A tyrosine on a helix, with a glutamate next in the chain and a pair of β-strand-like options nearby, might suggest many ways to build an interface, because its ring offers a nonpolar face and its hydroxyl a hydrogen bond. The tyrosine in question belonged to the hydrogenase maturation factor HypA from Lentisphaerota, and the binder designed against it was a nanobody of 118 residues. Every structure and binding outcome here came from computation, with no measurement behind it.

Target: MHELALATSLVEQITAVMKYERASKLHSVRISIGRFSGVEKVALKFAFPMAAERTPAAGAKLIVEITDMKLKCRACGKETIAEIPLAKCGKCDSLDVEVVCGRELIIKSMEIE

Starting nanobody: QVQLVETGGGLVQAGGSLRLSCATSGFVSNILVIGWYRQAPGKERELVASIILGTNTNYADSVKGRFTISRDNAKNTISLEMNSLKPDDTAVYYCNILIFKGGVTHNWGQGTQVTVSS

The predicted pose of the binder on its target:
Amino acid sequence: MHELALATSLVEQITAVMKYERASKLHSVRISIGRFSGVEKVALKFAFPMAAERTPAAGAKLIVEITDMKLKCRACGKETIAEIPLAKCGKCDSLDVEVVCGRELIIKSMEIE
Amino acid sequence: QVQLVETGGGLVQAGGSLRLSCATSGFVSNILVIGWYRQAPGKERELVASIILGTNTNYADSVKGRFTISRDNAKNTISLEMNSLKPDDTAVYYCNILIFKGGVTHNWGQGTQVTVSS
């Protein structure tokens, strides 16, 4: 259910890009998801064909990459990789951190016709 | 909400060059398309150059080989380098980003005037 909603949102984004490109067919799409996002890769890959049916994205291959959550500490200035699903500096334990990447689902590339 | 501010417009003689810049307000995630548009008096707004998904660049036929779009993520800026300018390039230039945030939305700057004299 969660992954079906994500797949629907992904197809919305894909379709918007395809319109901009005047593309008629999507062969594949590469996305990244965060390690701590709670998104199950296998479930998302299963849900994607369902969401894409009767859209220009129908039949496309979904390629899923996992990314680490990178943090930039505003207190000590260091960058660390989050080891737990908590945005806390891995060096000084400050909660005053910026999530630099690895939080959101991102389209990395699309192979279109 | 994302604010875009264009700079670098002005008056230039034909054959000259300008560099437009577009500053984004803070970090913007999940950008689908970055684009520069222009609108000449009495004409409709037209796409000049775009970056799609951070990698695929496109240009209008009228500017190919003369204009270059680029993005500097470290500075949160989008640039349009314009070389070999012609009077027909005279227009208000706008930057635009297409983002996904609860839906797909266009975000526009206020525009900067470019005037090319003969």
């Amino acid at each position: 259910m969660h992954e079906l909603a994500l797949a629907t949102s992904l197809v919305e984004q894909i379709t918007a890009v395809m319109k901009y490109e005047r593309a008629s067919k999507l062969h594949s799409v590469r996305i990244s998801i965060g390690r701590f996002s709670g998104v199950e890769k296998v479930a998302l890959k299963f849900a994607f064909p369902m969401a894409a049916e009767r859209t220009p994205a129908a039949g496309a291959k979904l390629i899923v990459e996992i990314t680490d959550m990178k943090l930039k500490c505003r207190a000590c200035g260091k960058e660390t990789i989050a080891e737990i699903p908590l945005a806390k500096c891995g060096k000084c334990d400050s909660l005053d951190v910026e999530v630099v990447c690895g939080r959101e689902l991102i389209i990395k590339s699309m192979e279109i016709e | 909400q994302v604010q875009l501010v264009e700079t670098g417009g002005g008056l230039v003689q034909a054959g000259g060059s300008l560099r437009l810049s577009c500053a984004t307000s803070g970090f913007v995630s999940n950008i689908l398309v970055i684009g520069w548009y222009r609108q000449a008096p009495g004409k409709e707004r037209e796409l000049v150059a775009s970056i799609i998904l951070g990698t695929n660049t496109n240009y209008a036929d009228s500017v190919k080989g003369r204009f270059t779009i680029s993005r500097d993520n470290a500075k949160n800026t989008i640039s349009l380098e314009m070389n070999s300018l012609k009077p027909d390039d005279t227009a208000v230039y706008y930057c635009n980003i297409l983002i996904f945030k609860g839906g797909v939305t266009h975000n526009w700057g206020q525009g900067t005037q470019v005037t090319v004299s003969s």

Residues were numbered sequentially along each chain, without an antibody numbering scheme. In the starting model, the target's Tyr20 met the binder's Val33, Tyr37 and Leu47. The binder also covered the helix at target Gln13, Ala16, Val17 and Glu21, and reached a strand at target Ile107 to Met110. Each variant was made from, and compared with, the best design so far, called the template.

## Variant 1: F27W and I52H

Binder Phe27, in CDR1, had no steady target contact, while Ile52, in CDR2, lay against target Glu21. The binder bearing F27W and I52H was predicted to underperform the template by far, and it could not be placed confidently. A polar ring may have fitted poorly beside the glutamate's carbon chain, but either mutation could have been responsible.

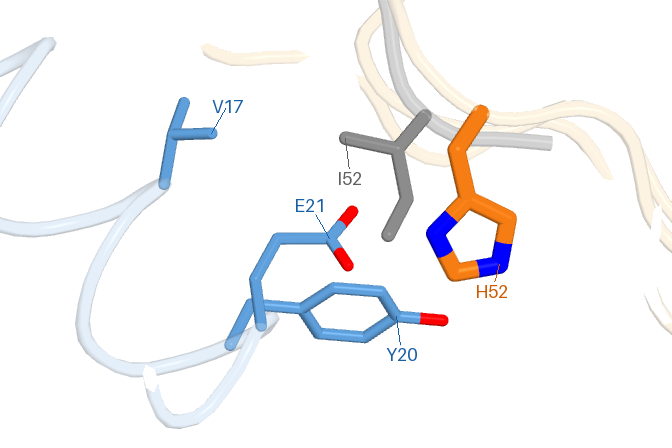
I52H near target Val17, Tyr20 and Glu21, with the old side chain gray, the new one orange and target residues blue. Throughout, dashed lines are the polar contacts of just the one model drawn; some don't hold up in repeat predictions, and the text doesn't count them.

## Variant 2: L32Y

Binder Leu32, in CDR1, rested on target Gln13 and Val17, a helical turn apart. L32Y appeared to impair predicted binding severely. No reliable complex emerged, which suggested that a long, rigid ring could not occupy the space that suited a branched leucine.

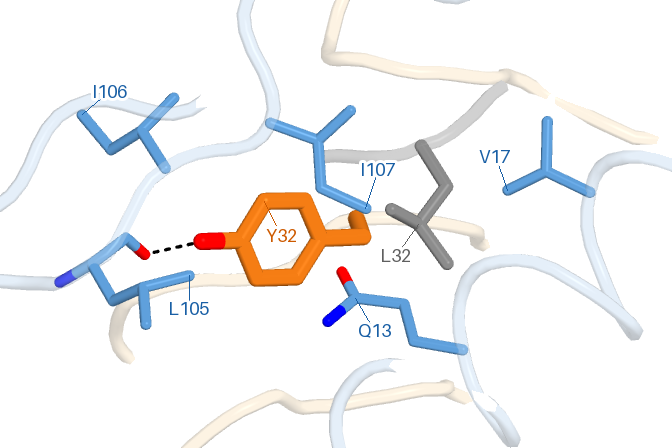
L32Y with target Gln13, Val17 and Leu105 to Ile107.

## Variant 3: L53I and F100S

Binder Leu53, in CDR2, covered target Ile107, Ser109 and Met110, and Phe100, in CDR3, leaned on target Gln13. The computed consequence of L53I with F100S was greatly weakened binding, with an uncertain pose. Isoleucine moved a branch closer to the backbone and serine gave up a broad nonpolar surface, and the two effects could not be separated.

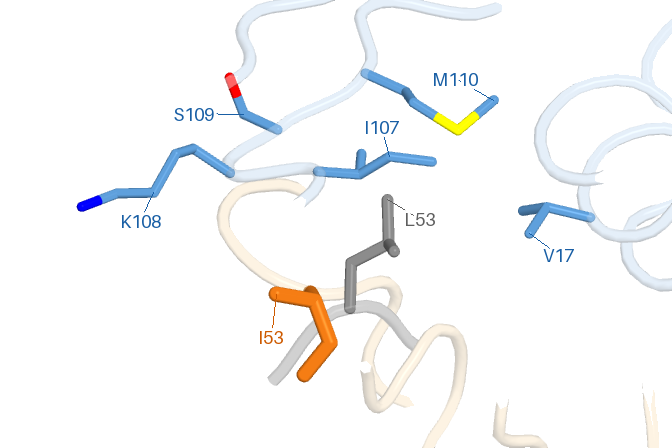
L53I with target Val17 and Ile107 to Met110.

## Variant 4: F100Q

This mutation replaced only the binder's Phe100, the ring against target Gln13. In the computational screen, F100Q was predicted to weaken binding sharply, and no dependable pose was found. Although two glutamines can hydrogen-bond, this spot probably needed a flat, nonpolar cover more than a polar partner.

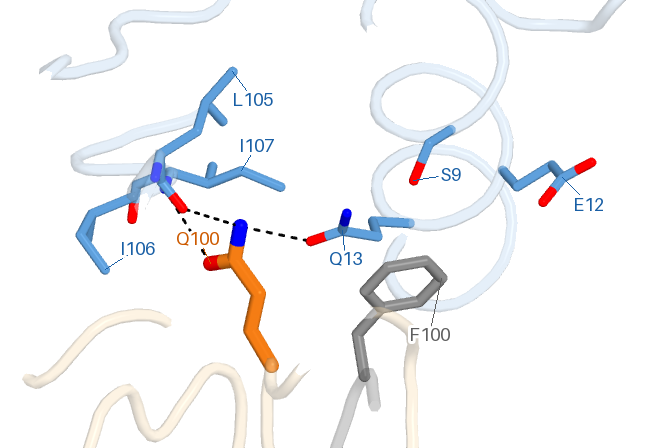
F100Q with target Ser9, Glu12, Gln13 and Leu105 to Ile107.

## Variant 5: L32W and F100P

Binder Leu32 and Phe100 both touched target Gln13, and Leu32 also reached Val17. The binder bearing L32W and F100P fell far below the template in the predictions and lacked a credible placement. Tryptophan may have crowded the helix, while proline removed the aromatic ring and constrained the CDR3 backbone.

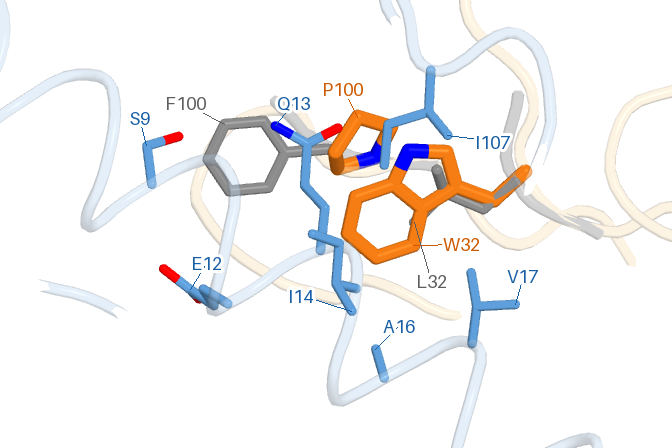
L32W and F100P, laid onto the template's pose, near target Gln13, Ala16 and Val17.

## Variant 6: S29N and F100Q

Binder Ser29, in CDR1, only grazed target Glu104, while Phe100 lay over target Gln13. S29N with F100Q appeared to impair modelled binding heavily, leaving the pose unresolved. Since F100Q had done the same alone, the result showed only that S29N did not rescue it.

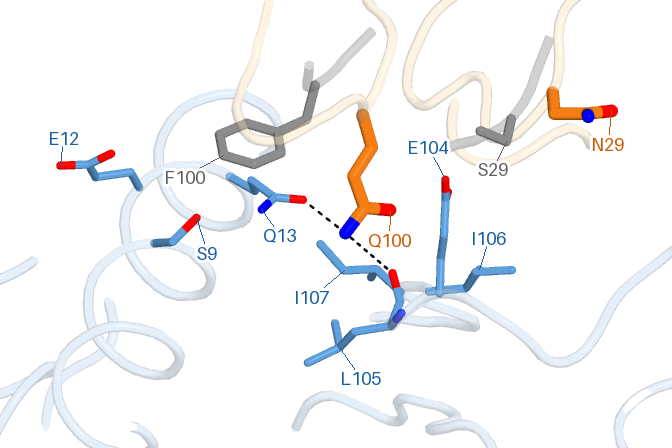
F100Q and S29N with target Ser9, Glu12, Gln13 and Glu104 to Ile107.

## Variant 7: N30L and I52K

Binder Asn30, in CDR1, hydrogen-bonded to target Gln13, and Ile52 adjoined target Glu21. The predicted consequence of N30L with I52K was much weaker binding, without a trustworthy complex. Leucine could not supply the side-chain hydrogen bond, and any attraction between lysine and the glutamate did not save the variant. Neither mutation could be blamed alone.

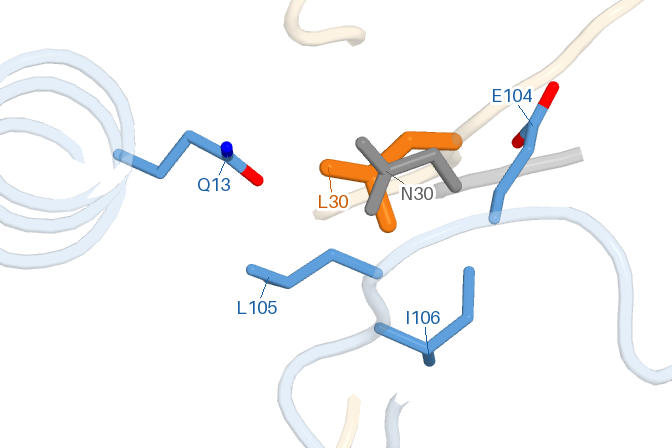
N30L, laid onto the template's pose, near target Gln13 and Glu104 to Ile106.

## Variant 8: N56R

Binder Asn56, in CDR2, made no lasting contact with the target. N56R was predicted to strengthen binding. The arginine formed a salt bridge with target Glu21, so its length and charge probably put an idle position to use without sacrificing an existing contact. This variant became the template.

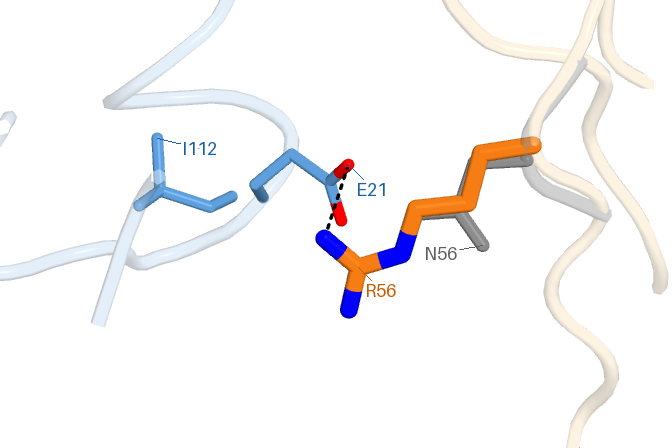
N56R with target Glu21 and Ile112.

## Variant 9: N30W and G35A

Binder Asn30 hydrogen-bonded to target Gln13 and now also touched target Ile106, whereas Gly35, at the end of CDR1, had no steady contact. The binder bearing N30W and G35A was computed to perform far worse than the template, and its position was uncertain. Tryptophan may have disrupted the asparagine's contacts, or the added methyl group may have crowded the binder's face.

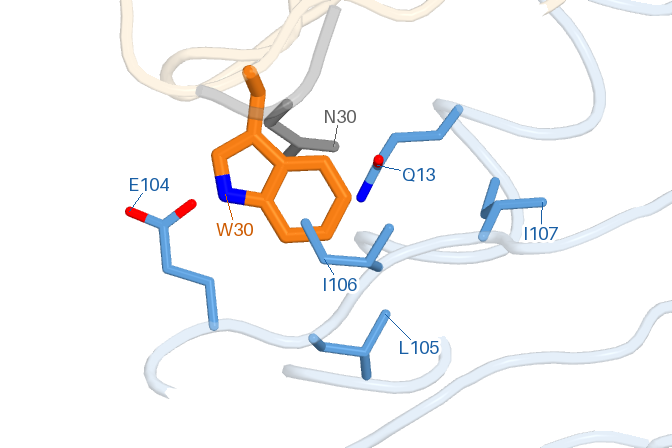
N30W, laid onto the template's pose, near target Gln13 and Glu104 to Ile107.

## Variant 10: T57L and H106E

Binder Thr57, in CDR2, did not steadily touch the target, while His106, in CDR3, sat against target Tyr20. T57L with H106E appeared to improve predicted binding. Neither new residue held a target contact, and binder Leu47 lost its contact with Tyr20, so the contacts did not explain the gain. Both mutations entered the template.

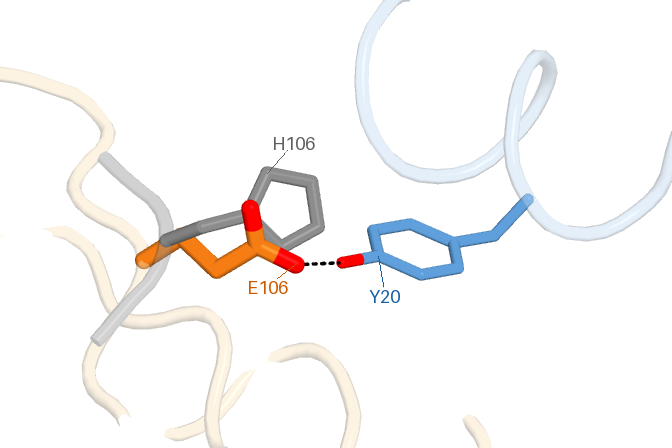
H106E beside target Tyr20.

## Variant 11: I52N and E106Y

Binder Ile52 still lay along target Glu21, and binder Glu106 had no regular partner. The modelled consequence of I52N with E106Y was drastically weakened binding, with no convincing pose. Histidine, lysine and now asparagine at position 52 had all accompanied large losses. That hinted at a need for a nonpolar side chain, though each had come with a second mutation.

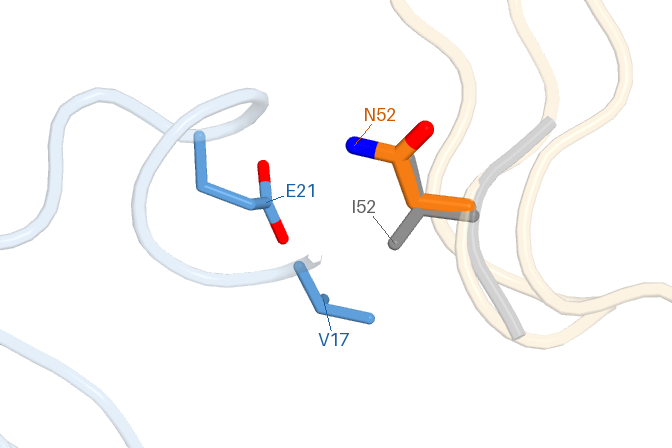
I52N, laid onto the template's pose, near target Val17 and Glu21.

## Variant 12: L32F

Binder Leu32 remained seated on target Gln13 and Val17. In the screen, L32F was predicted to weaken binding greatly, and the binder could not be positioned reliably. Phenylalanine lacks tyrosine's hydroxyl, so the likely difficulty with all the aromatic replacements here was ring size and shape.

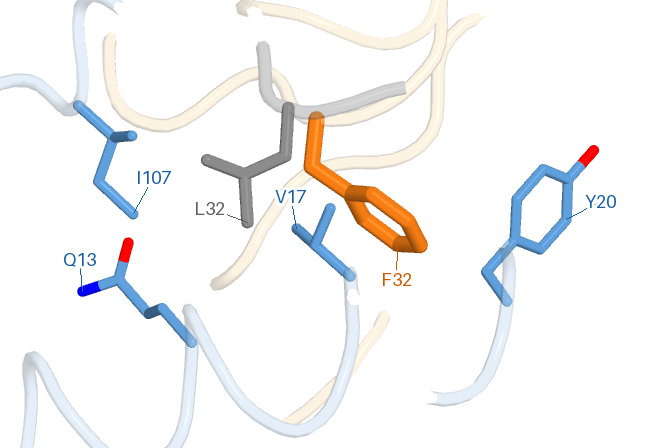
L32F with target Gln13, Val17, Tyr20 and Ile107.

## Variant 13: L98F and F100L

In CDR3, binder Leu98 touched target Ala16, and Phe100 covered target Ser9 and Gln13. The binder bearing L98F and F100L was expected to underperform the template by a wide margin, and its pose was doubtful. The swap preserved the loop's composition, which suggested that the placement of each shape mattered more than total hydrophobicity.

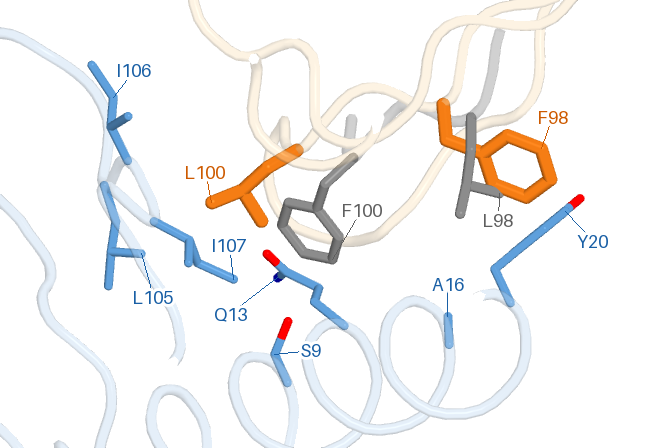
F100L and L98F with target Ser9, Gln13, Ala16 and Tyr20.

## Variant 14: R56Q and N96T

Binder Arg56 held the salt bridge to target Glu21, and Asn96, at the base of CDR3, only brushed target Tyr20. R56Q with N96T appeared to improve computed binding greatly.

Gln56 gave up the salt bridge, lay against target Ser109 and hydrogen-bonded to the backbone of Met110. Thr96 both pressed against Tyr20 and hydrogen-bonded to it. Elsewhere, binder Val33 gained contact with target Val17, the Gly35 backbone hydrogen-bonded to Tyr20, and binder Tyr37 hydrogen-bonded to the Tyr20 backbone. The compact threonine may have let the tyrosine settle closer while the glutamine secured the strand, but their shares of the gain were unknown. Both were carried into the template.

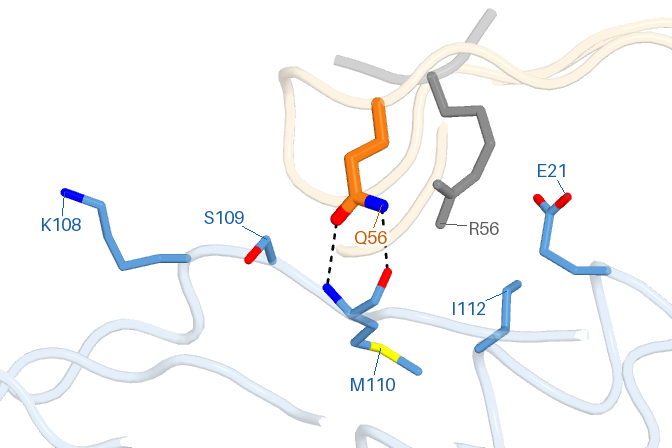
R56Q with target Glu21, Lys108 to Met110 and Ile112.

## Variant 15: S50D and L53A

Binder Ser50, in CDR2, hydrogen-bonded to target Glu21, and Leu53 spanned target Ile107, Ser109 and Met110. The predicted consequence of S50D with L53A was much weaker binding. Asp50 placed a negative charge near Glu21, and Ala53 reached only Ile107. Binder Glu106 gained contact with target Tyr20, but Gly35 lost its hydrogen bond there, and Leu47, which had regained Tyr20, lost both it and Glu21. Repulsion and reduced packing plausibly both contributed.

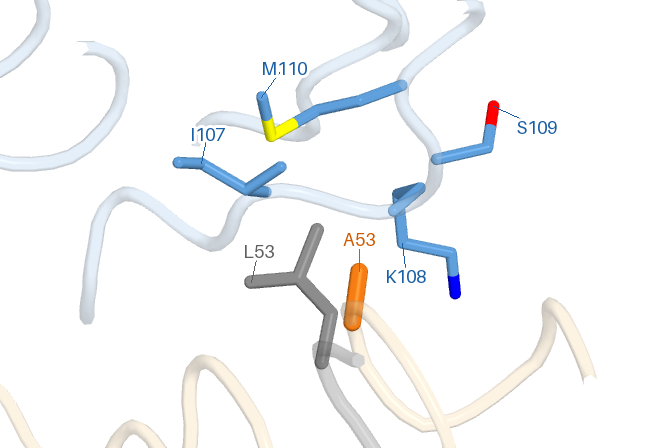
L53A with target Ile107 to Met110.

## Variant 16: I34E

Binder Ile34, in CDR1, made only glancing contact with target Tyr20. I34E was predicted to leave binding about unchanged. The glutamate touched Tyr20 just as lightly, probably because this side chain contributed little to the interface. The template was kept.

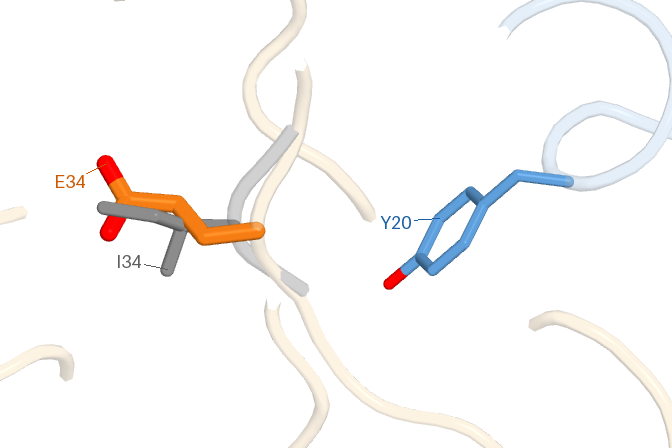
I34E beside target Tyr20.

## What the target wanted from a binder

The best design was variant 14, which differed from the start by N56Q, T57L, N96T and H106E. Its predicted binding was far better than the starting nanobody's, and its interface was modelled with confidence.

Final nanobody: QVQLVETGGGLVQAGGSLRLSCATSGFVSNILVIGWYRQAPGKERELVASIILGTQLNYADSVKGRFTISRDNAKNTISLEMNSLKPDDTAVYYCTILIFKGGVTENWGQGTQVTVSS

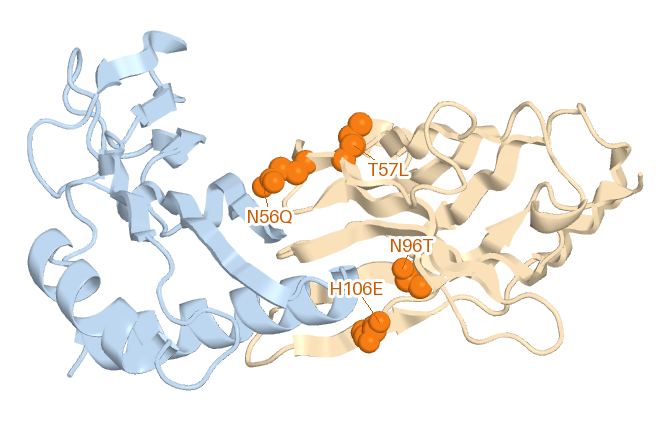
The whole final complex, with the target pale blue, the binder pale orange and the side chains that differ from the start as orange spheres.

The predictions favored enclosing target Tyr20 with nonpolar contacts from binder Val33 and Leu47, and hydrogen bonds from Gly35, Tyr37 and a small, polar Thr96. At target Glu21 they favored neutral hydrogen-bond donors, binder Ser50 and Asn58, with Ile52 alongside. Position 56 did better with a long polar side chain, either arginine reaching Glu21 or, together with Thr96, glutamine reaching the target's strand, where binder Leu53 supplied nonpolar cover.

Along the target helix, the models favored leucine at binder position 32 and phenylalanine at 100, the preferences best supported by single mutations, with Leu98 and Val104 over target Ala16. They argued most clearly against an aromatic ring at 32 or glutamine at 100. On the weaker evidence of paired mutations, they also disfavored bulky replacements at 30 and 98, polar residues at 52, a shortened or reshaped side chain at 53, and a negative charge facing Glu21.